# Designing a minibinder against a DinB family protein

The target is a DinB family protein from Chengkuizengella.

Target sequence: MKKDLVNELLQLNDWVLNLNRLEKETIYQPTAKDKWSIAEIISHLMFWDRYILEERMPFMVPNVSLKSNINVNEMNSKASEYSHSNPFDEIIDNLIDFRQKIVSILEQKTEKELYSNFKINDTELDLISYFNGTVVHDRHHMKQIDNFLNS

Starting binder: MSKKTKKEIRKELLKMIDDGLADDDKSPFEIFVELINLSDYLKKVGLEDIFKEFRKRVKEHEKREAKQ

The two are predicted to dock like this:
Amino acid sequence: MKKDLVNELLQLNDWVLNLNRLEKETIYQPTAKDKWSIAEIISHLMFWDRYILEERMPFMVPNVSLKSNINVNEMNSKASEYSHSNPFDEIIDNLIDFRQKIVSILEQKTEKELYSNFKINDTELDLISYFNGTVVHDRHHMKQIDNFLNS
Amino acid sequence: MSKKTKKEIRKELLKMIDDGLADDDKSPFEIFVELINLSDYLKKVGLEDIFKEFRKRVKEHEKREAKQ
């Protein structure tokens, strides 16, 4: 359970390093009409990991109720803007660093702590259910990029 | 702001979910974040079951993508 989740989260780090081999033109091309580029997608993943690490995980502890009204569109717009202003290899390095810090925190949790309930607004969660959602998020965008690269 | 019926709110939420699943830049994660943002409101109006509908539609969507 914990070992499987940690391994699934770290697969992103291994996969994203392979993107450093891509040509600059490929990295910034929209993956489909009116869709994000690879650079925008990787920046998007980095921004969400930073947010989770810094703004959510300190409060994802037993019996805490975190109030959240995060503006998803604004977060995604800032991530896209960041991708246009910052080197792609630095964005990859930041994503890897944030993901490793997330995993390090999860590795220090006991099984009891991993399955202990907390709330975000009225939604009841635990760390396992929350980060299984993060894995699904990773896989969605990895598939988006892989499909583009094989098209 | 006009007061919407429970039925109208449910219809709008299901459309939001379906539209999000059709958008390659979005993932079930962002849709789930939007639903979390609304969860206090959803409880107030008696629409917590939207989370079950969301999970069902995500599973159906993943099955369609796996067959491609």

All structures and outcomes here come from computation, not from measurement.

## Helices 2 and 4

Candidate 1: what does F51Y/E62K, in the binder's helix 4, do to the starting design?

Result: Computed binding goes down, so the starting design remains the baseline, on which candidates are built until one beats it. Binder F51 only grazes target T123, whereas tyrosine rests against it and adds a hydrogen bond. Position 62 brushes target V136 with either charge. These contacts do not explain the decline.

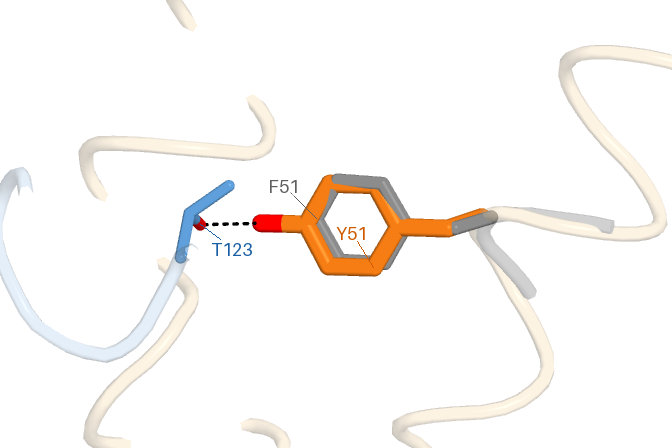
F51Y beside target T123, with the old side chain gray, the new one orange and the target blue. Throughout, dashed lines are the polar contacts of just the one model drawn; the text follows the consensus of the predictions, so the two can differ.

Candidate 2: how does F32L/I36M, in helix 2, fare?

Result: Computed binding goes down sharply. In the baseline, F32 lies against target L125, and I36 against target I120 and T123. The candidate cannot be placed reliably on the target. Both replacements are hydrophobic, so shape may matter as well as greasiness.

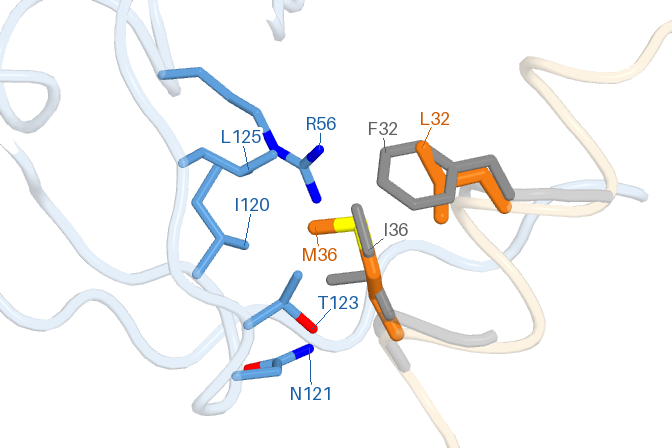
F32L and I36M near target I120, T123 and L125.

## The loop and the face of helix 2

Candidate 3: what follows from D25M/K26A, in the loop before helix 2?

Result: There is a large drop in computed binding. Binder D25 sits against target K35 and W36, hydrogen bonding to the W36 backbone and to Q144, while binder K26 bonds to target H140 through its backbone. The new pose is uncertain, but methionine cannot reproduce aspartate's bonds, making it the likelier cause.

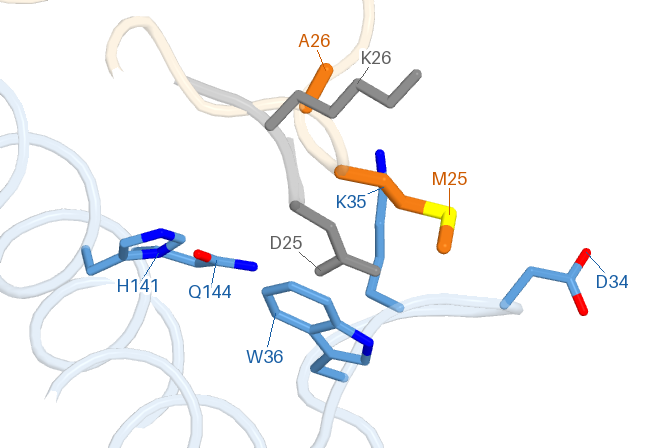
D25M and K26A near target K35, W36 and Q144.

Candidate 4: what about D23P/E34D, in the loop and helix 2?

Result: Computed binding goes far down, and no dependable pose emerges. Proline cannot keep the salt bridge from binder D23 to target K35, and shortening binder E34 may withdraw it from target V72. Either could contribute.

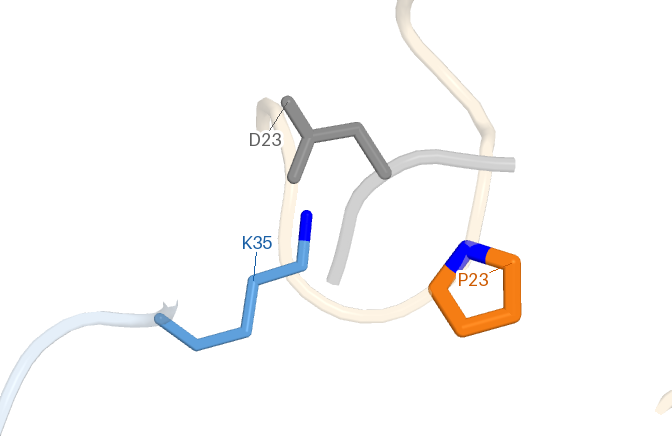
D23P, overlaid on the baseline pose, beside target K35.

Candidate 5: which way does E34M/F51L, in helices 2 and 4, move the prediction?

Result: Computed binding goes down. Binder E34 leans on target V72, and F51 just reaches target T123. Methionine might seem a natural partner for valine, but without a trustworthy pose the loss stays unexplained.

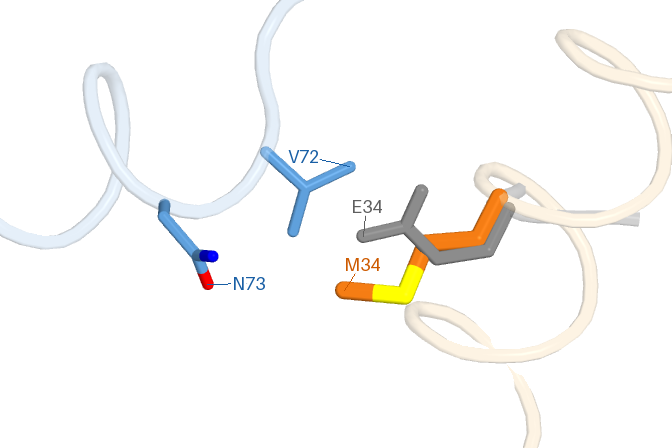
E34M beside target V72 and N73.

Candidate 6: what happens with D24A/K26I/F29Y, spanning the loop and helix 2?

Result: Computed binding goes up, and this becomes the baseline. Like the phenylalanine before it, binder Y29 lies against target W48 and H137, but it trades target I52 for packing and a hydrogen bond with Y130. Both loop positions keep their backbone bonds to target H140, although A24 no longer presses against target Q144. Binder E48 also comes near the like-charged target D122. The tyrosine hydroxyl is a plausible source of the gain, but no candidate isolates it.

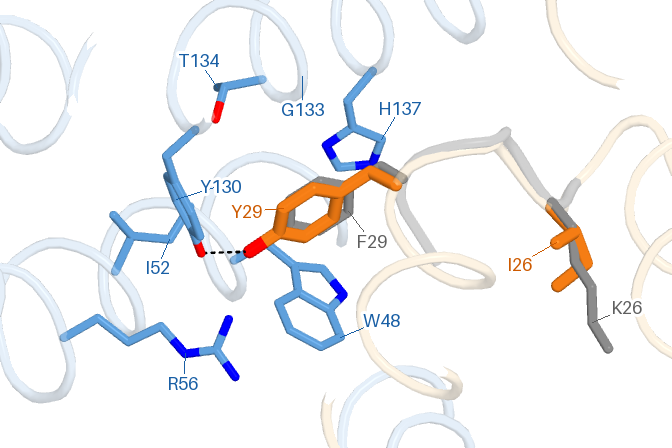
F29Y and K26I, with target W48, I52, Y130 and H137.

## Around the target's I120 to L125 stretch

Candidate 7: what is the effect of F32Y/E48D, in helices 2 and 4?

Result: Computed binding falls steeply. Where binder F32 nestles against target L125, tyrosine only skims T123 and L125. The shorter binder D48 makes no lasting contact, ending the close approach to target D122. That should relieve repulsion, so suspicion falls on the hydroxyl added beside a hydrophobic patch.

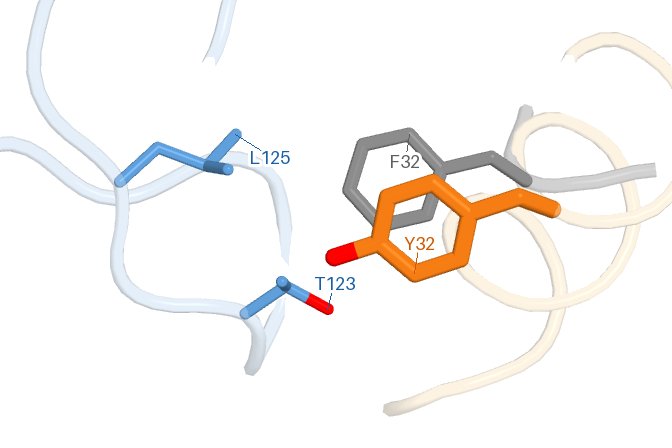
F32Y beside target T123 and L125.

Candidate 8: how does D25P/S39G, in the loop and helix 3, compare?

Result: It takes computed binding far down, leaving the pose unresolved. Proline removes the carboxylate that bonds to target W36 and Q144. Glycine removes the serine hydroxyl that bonds to target T123 and the D122 backbone, and may also loosen the helix.

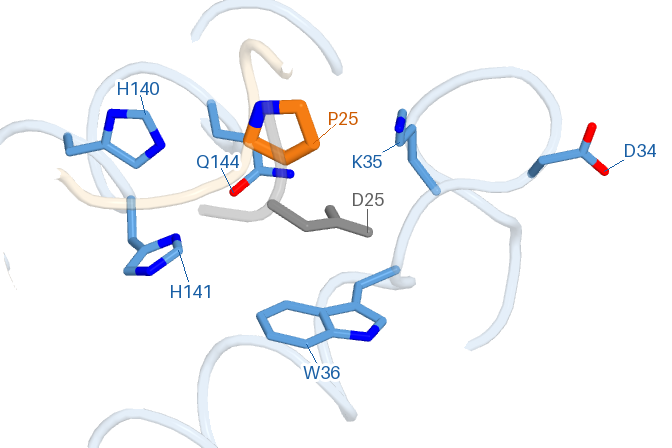
D25P, overlaid on the baseline pose, near target K35, W36 and Q144.

Candidate 9: what does I36E/L47I, in helices 2 and 4, bring?

Result: Computed binding goes up, and both replacements join the baseline. Binder E36 keeps isoleucine's contacts with target I120, N121 and T123, and adds a salt bridge to target R56. Glutamate's carbon stem and charged tip seem to suit this mixed surface. Elsewhere, binder F32 and F51 settle against target T123, while S39 loses its bond to it. Position 47 has no persistent contact before or after, though an indirect effect is possible.

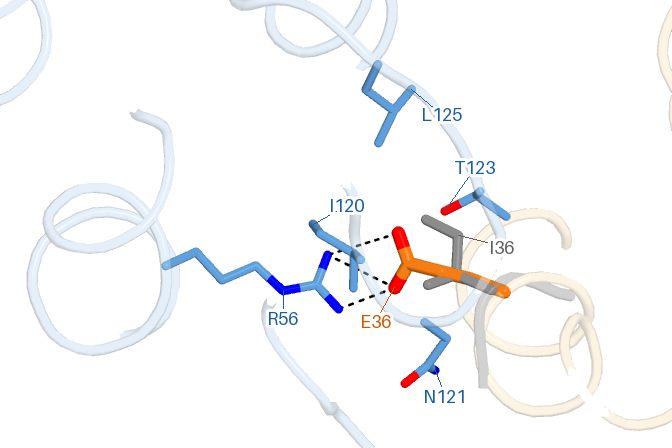
I36E among target R56, I120, N121 and T123.

## The polar contacts and the target's histidines

Candidate 10: where does A24E/N37E, in the loop and helix 2, lead?

Result: Computed binding goes down. Binder E24 keeps the backbone bond to target H140 and adds packing against Q144. Binder N37 touches target N69 and bonds to the I70 backbone; glutamate extends this to packing and hydrogen bonds across target S68, N69 and I70. The richer contacts do not account for the decline.

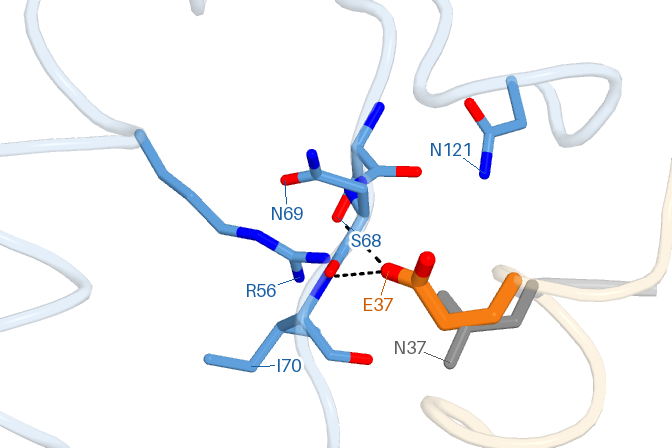
N37E beside target S68, N69 and I70.

Candidate 11: what comes of E30K/F32E/K43T, in helices 2 and 3?

Result: Computed binding drops a long way, with no reliable placement. Binder E30, which hydrogen bonds to target H44, has its charge reversed. The ring against target T123 and L125 becomes an acid, and threonine cannot keep binder K43's salt bridge to target D122. Any of these could be costly.

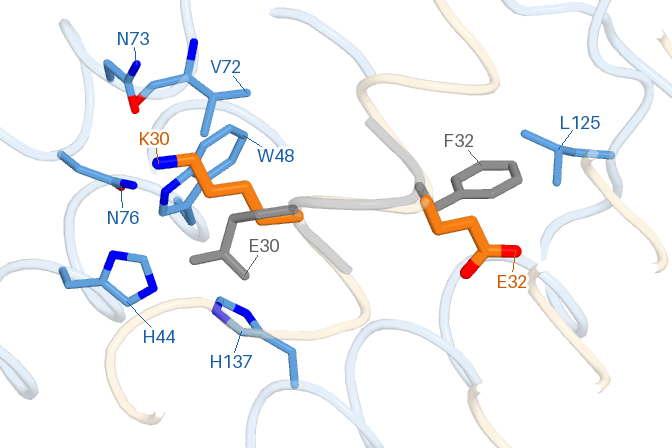
E30K and F32E, overlaid on the baseline pose, with target H44, V72 and L125.

Candidate 12: how does the prediction respond to A24E/D25N/Y29W, in the loop and helix 2?

Result: Computed binding goes down heavily, and the pose is in doubt. Asparagine resembles binder D25 but lacks its charge near target K35. Tryptophan lacks the hydroxyl that bonds to target Y130 and may crowd W48 and H137. Their effects cannot be separated from each other or from A24E.

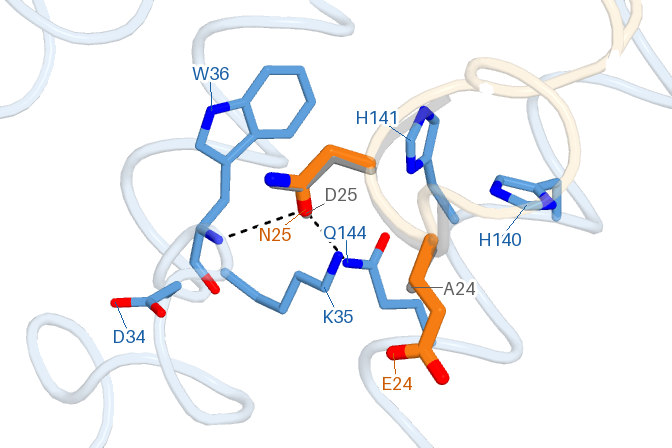
D25N and A24E near target K35, W36, H140 and Q144.

Candidate 13: what about S27D/K43L, in the loop and helix 3?

Result: A steep fall in computed binding follows. The small binder S27 tucks against target H137 and H140, where aspartate may not fit, and leucine forfeits the salt bridge to target D122. With no settled pose, both remain possible causes.

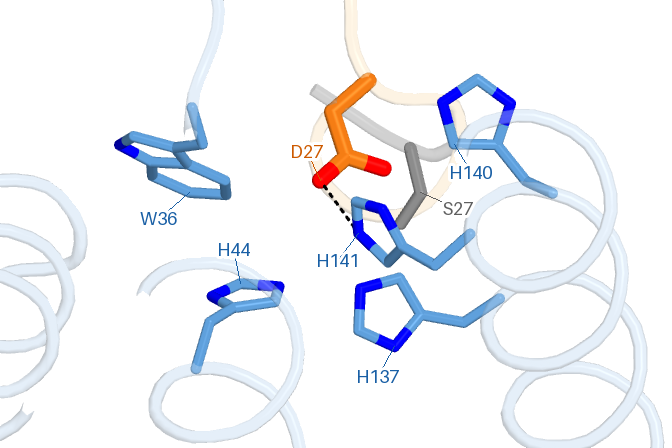
S27D near target H137, H140 and H141.

## Along helix 2 and its flanking loops

Candidate 14: what does E34Q/L38Q, in helix 2 and the loop after it, do?

Result: Computed binding goes up, making this the baseline. Binder Q34 rests on target V72 as glutamate did, and position 38 still makes no steady contact. Binder E30 gains packing against target W48, and S39 now bonds to target D122 itself instead of its backbone. Meanwhile, binder E36 leaves target T123, and D40 loses its salt bridge to target K67. Removing a charge beside valine may help, as may a more polar loop, but the contacts do not settle it.

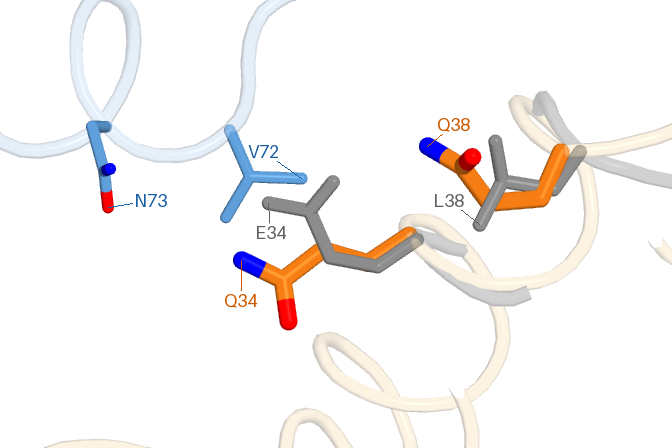
E34Q and L38Q, with target V72 and N73.

Candidate 15: how does Y29M/E36W/S39K, in helices 2 and 3, fare?

Result: Computed binding goes far down, and the binder finds no convincing position. The replacements remove the ring and hydroxyl that meet target W48 and Y130, the acid paired with target R56, and the serine bonded to target D122. Added bulk at binder positions 36 and 39 may compound these losses.

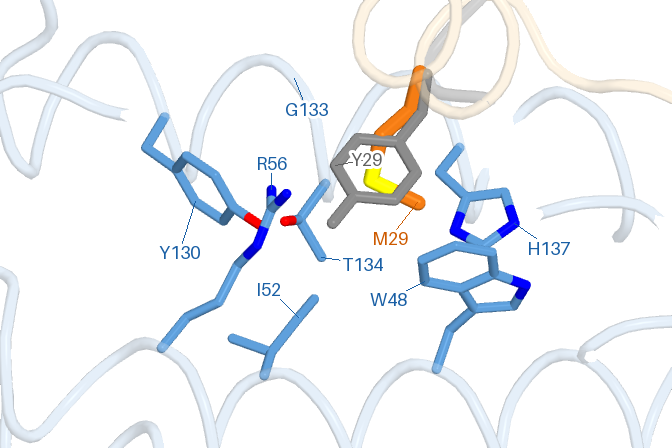
Y29M, overlaid on the baseline pose, among target W48, Y130 and H137.

Candidate 16: what follows from D25M/I26V/F32L, in the loop and helix 2?

Result: Computed binding declines greatly, and the pose is unreliable. Valine could in principle keep the backbone bond to target H140. The likelier costs are the aspartate's bonds to target W36 and Q144 and the ring's packing against target T123 and L125.

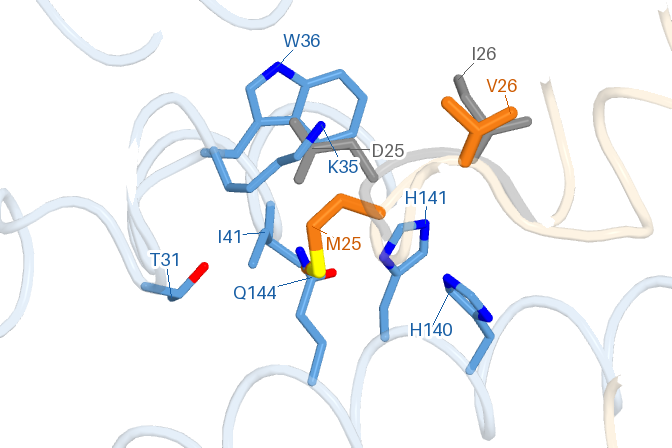
D25M and I26V, overlaid on the baseline pose, near target K35, W36, H140 and Q144.

Candidate 17: which way does D25N/E36I, in the loop and helix 2, go?

Result: Computed binding goes down sharply, with no clear pose. Restoring isoleucine gives up the salt bridge to target R56. Earlier baselines dock with that isoleucine, however, which suggests that neutralizing binder D25 beside target K35 also matters.

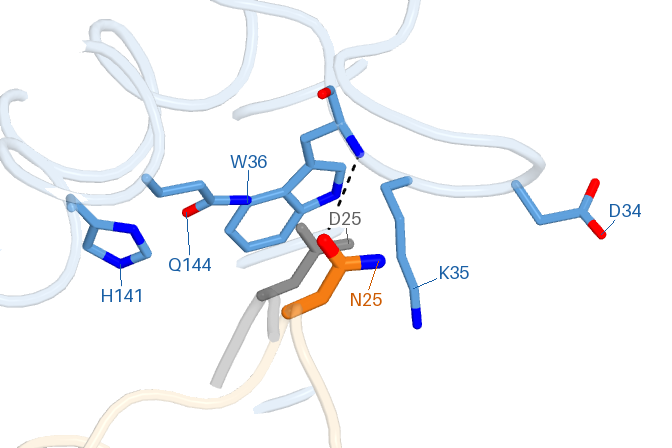
D25N near target K35, W36 and Q144.

## The whole interface

The best design is candidate 14, which carries D24A/K26I/F29Y/E34Q/I36E/L38Q/L47I. Its computed binding is far above that of the start.

Final binder: MSKKTKKEIRKELLKMIDDGLADADISPYEIFVQLENQSDYLKKVGIEDIFKEFRKRVKEHEKREAKQ

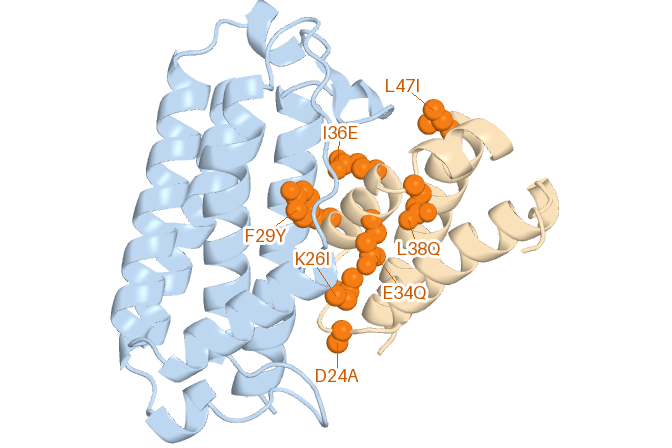
The final complex, with the target pale blue, the binder pale orange and side chains that differ from the start as orange spheres.

In the binder's loop, the predictions favor D25 against target K35, W36 and Q144, an acidic D23 near target K35, and a small S27 by the histidines. Positions 24 and 26 bond through their backbones and accept alanine and isoleucine.

On helix 2, they favor tyrosine at 29 for target W48 and Y130, glutamate at 30 for target H44, and phenylalanine at 32 for target L125. Hydrophobic V33 and neutral Q34 cover target V72, while E36 reaches target R56. On helix 3, a small polar S39 and a positive K43 hold target D122.

The predictions argue against replacing binder D25 or F32, even with close relatives, against removing the charge of K43, and against assuming that extra contacts mean a gain. Every candidate combines replacements, so each single-position preference is an inference.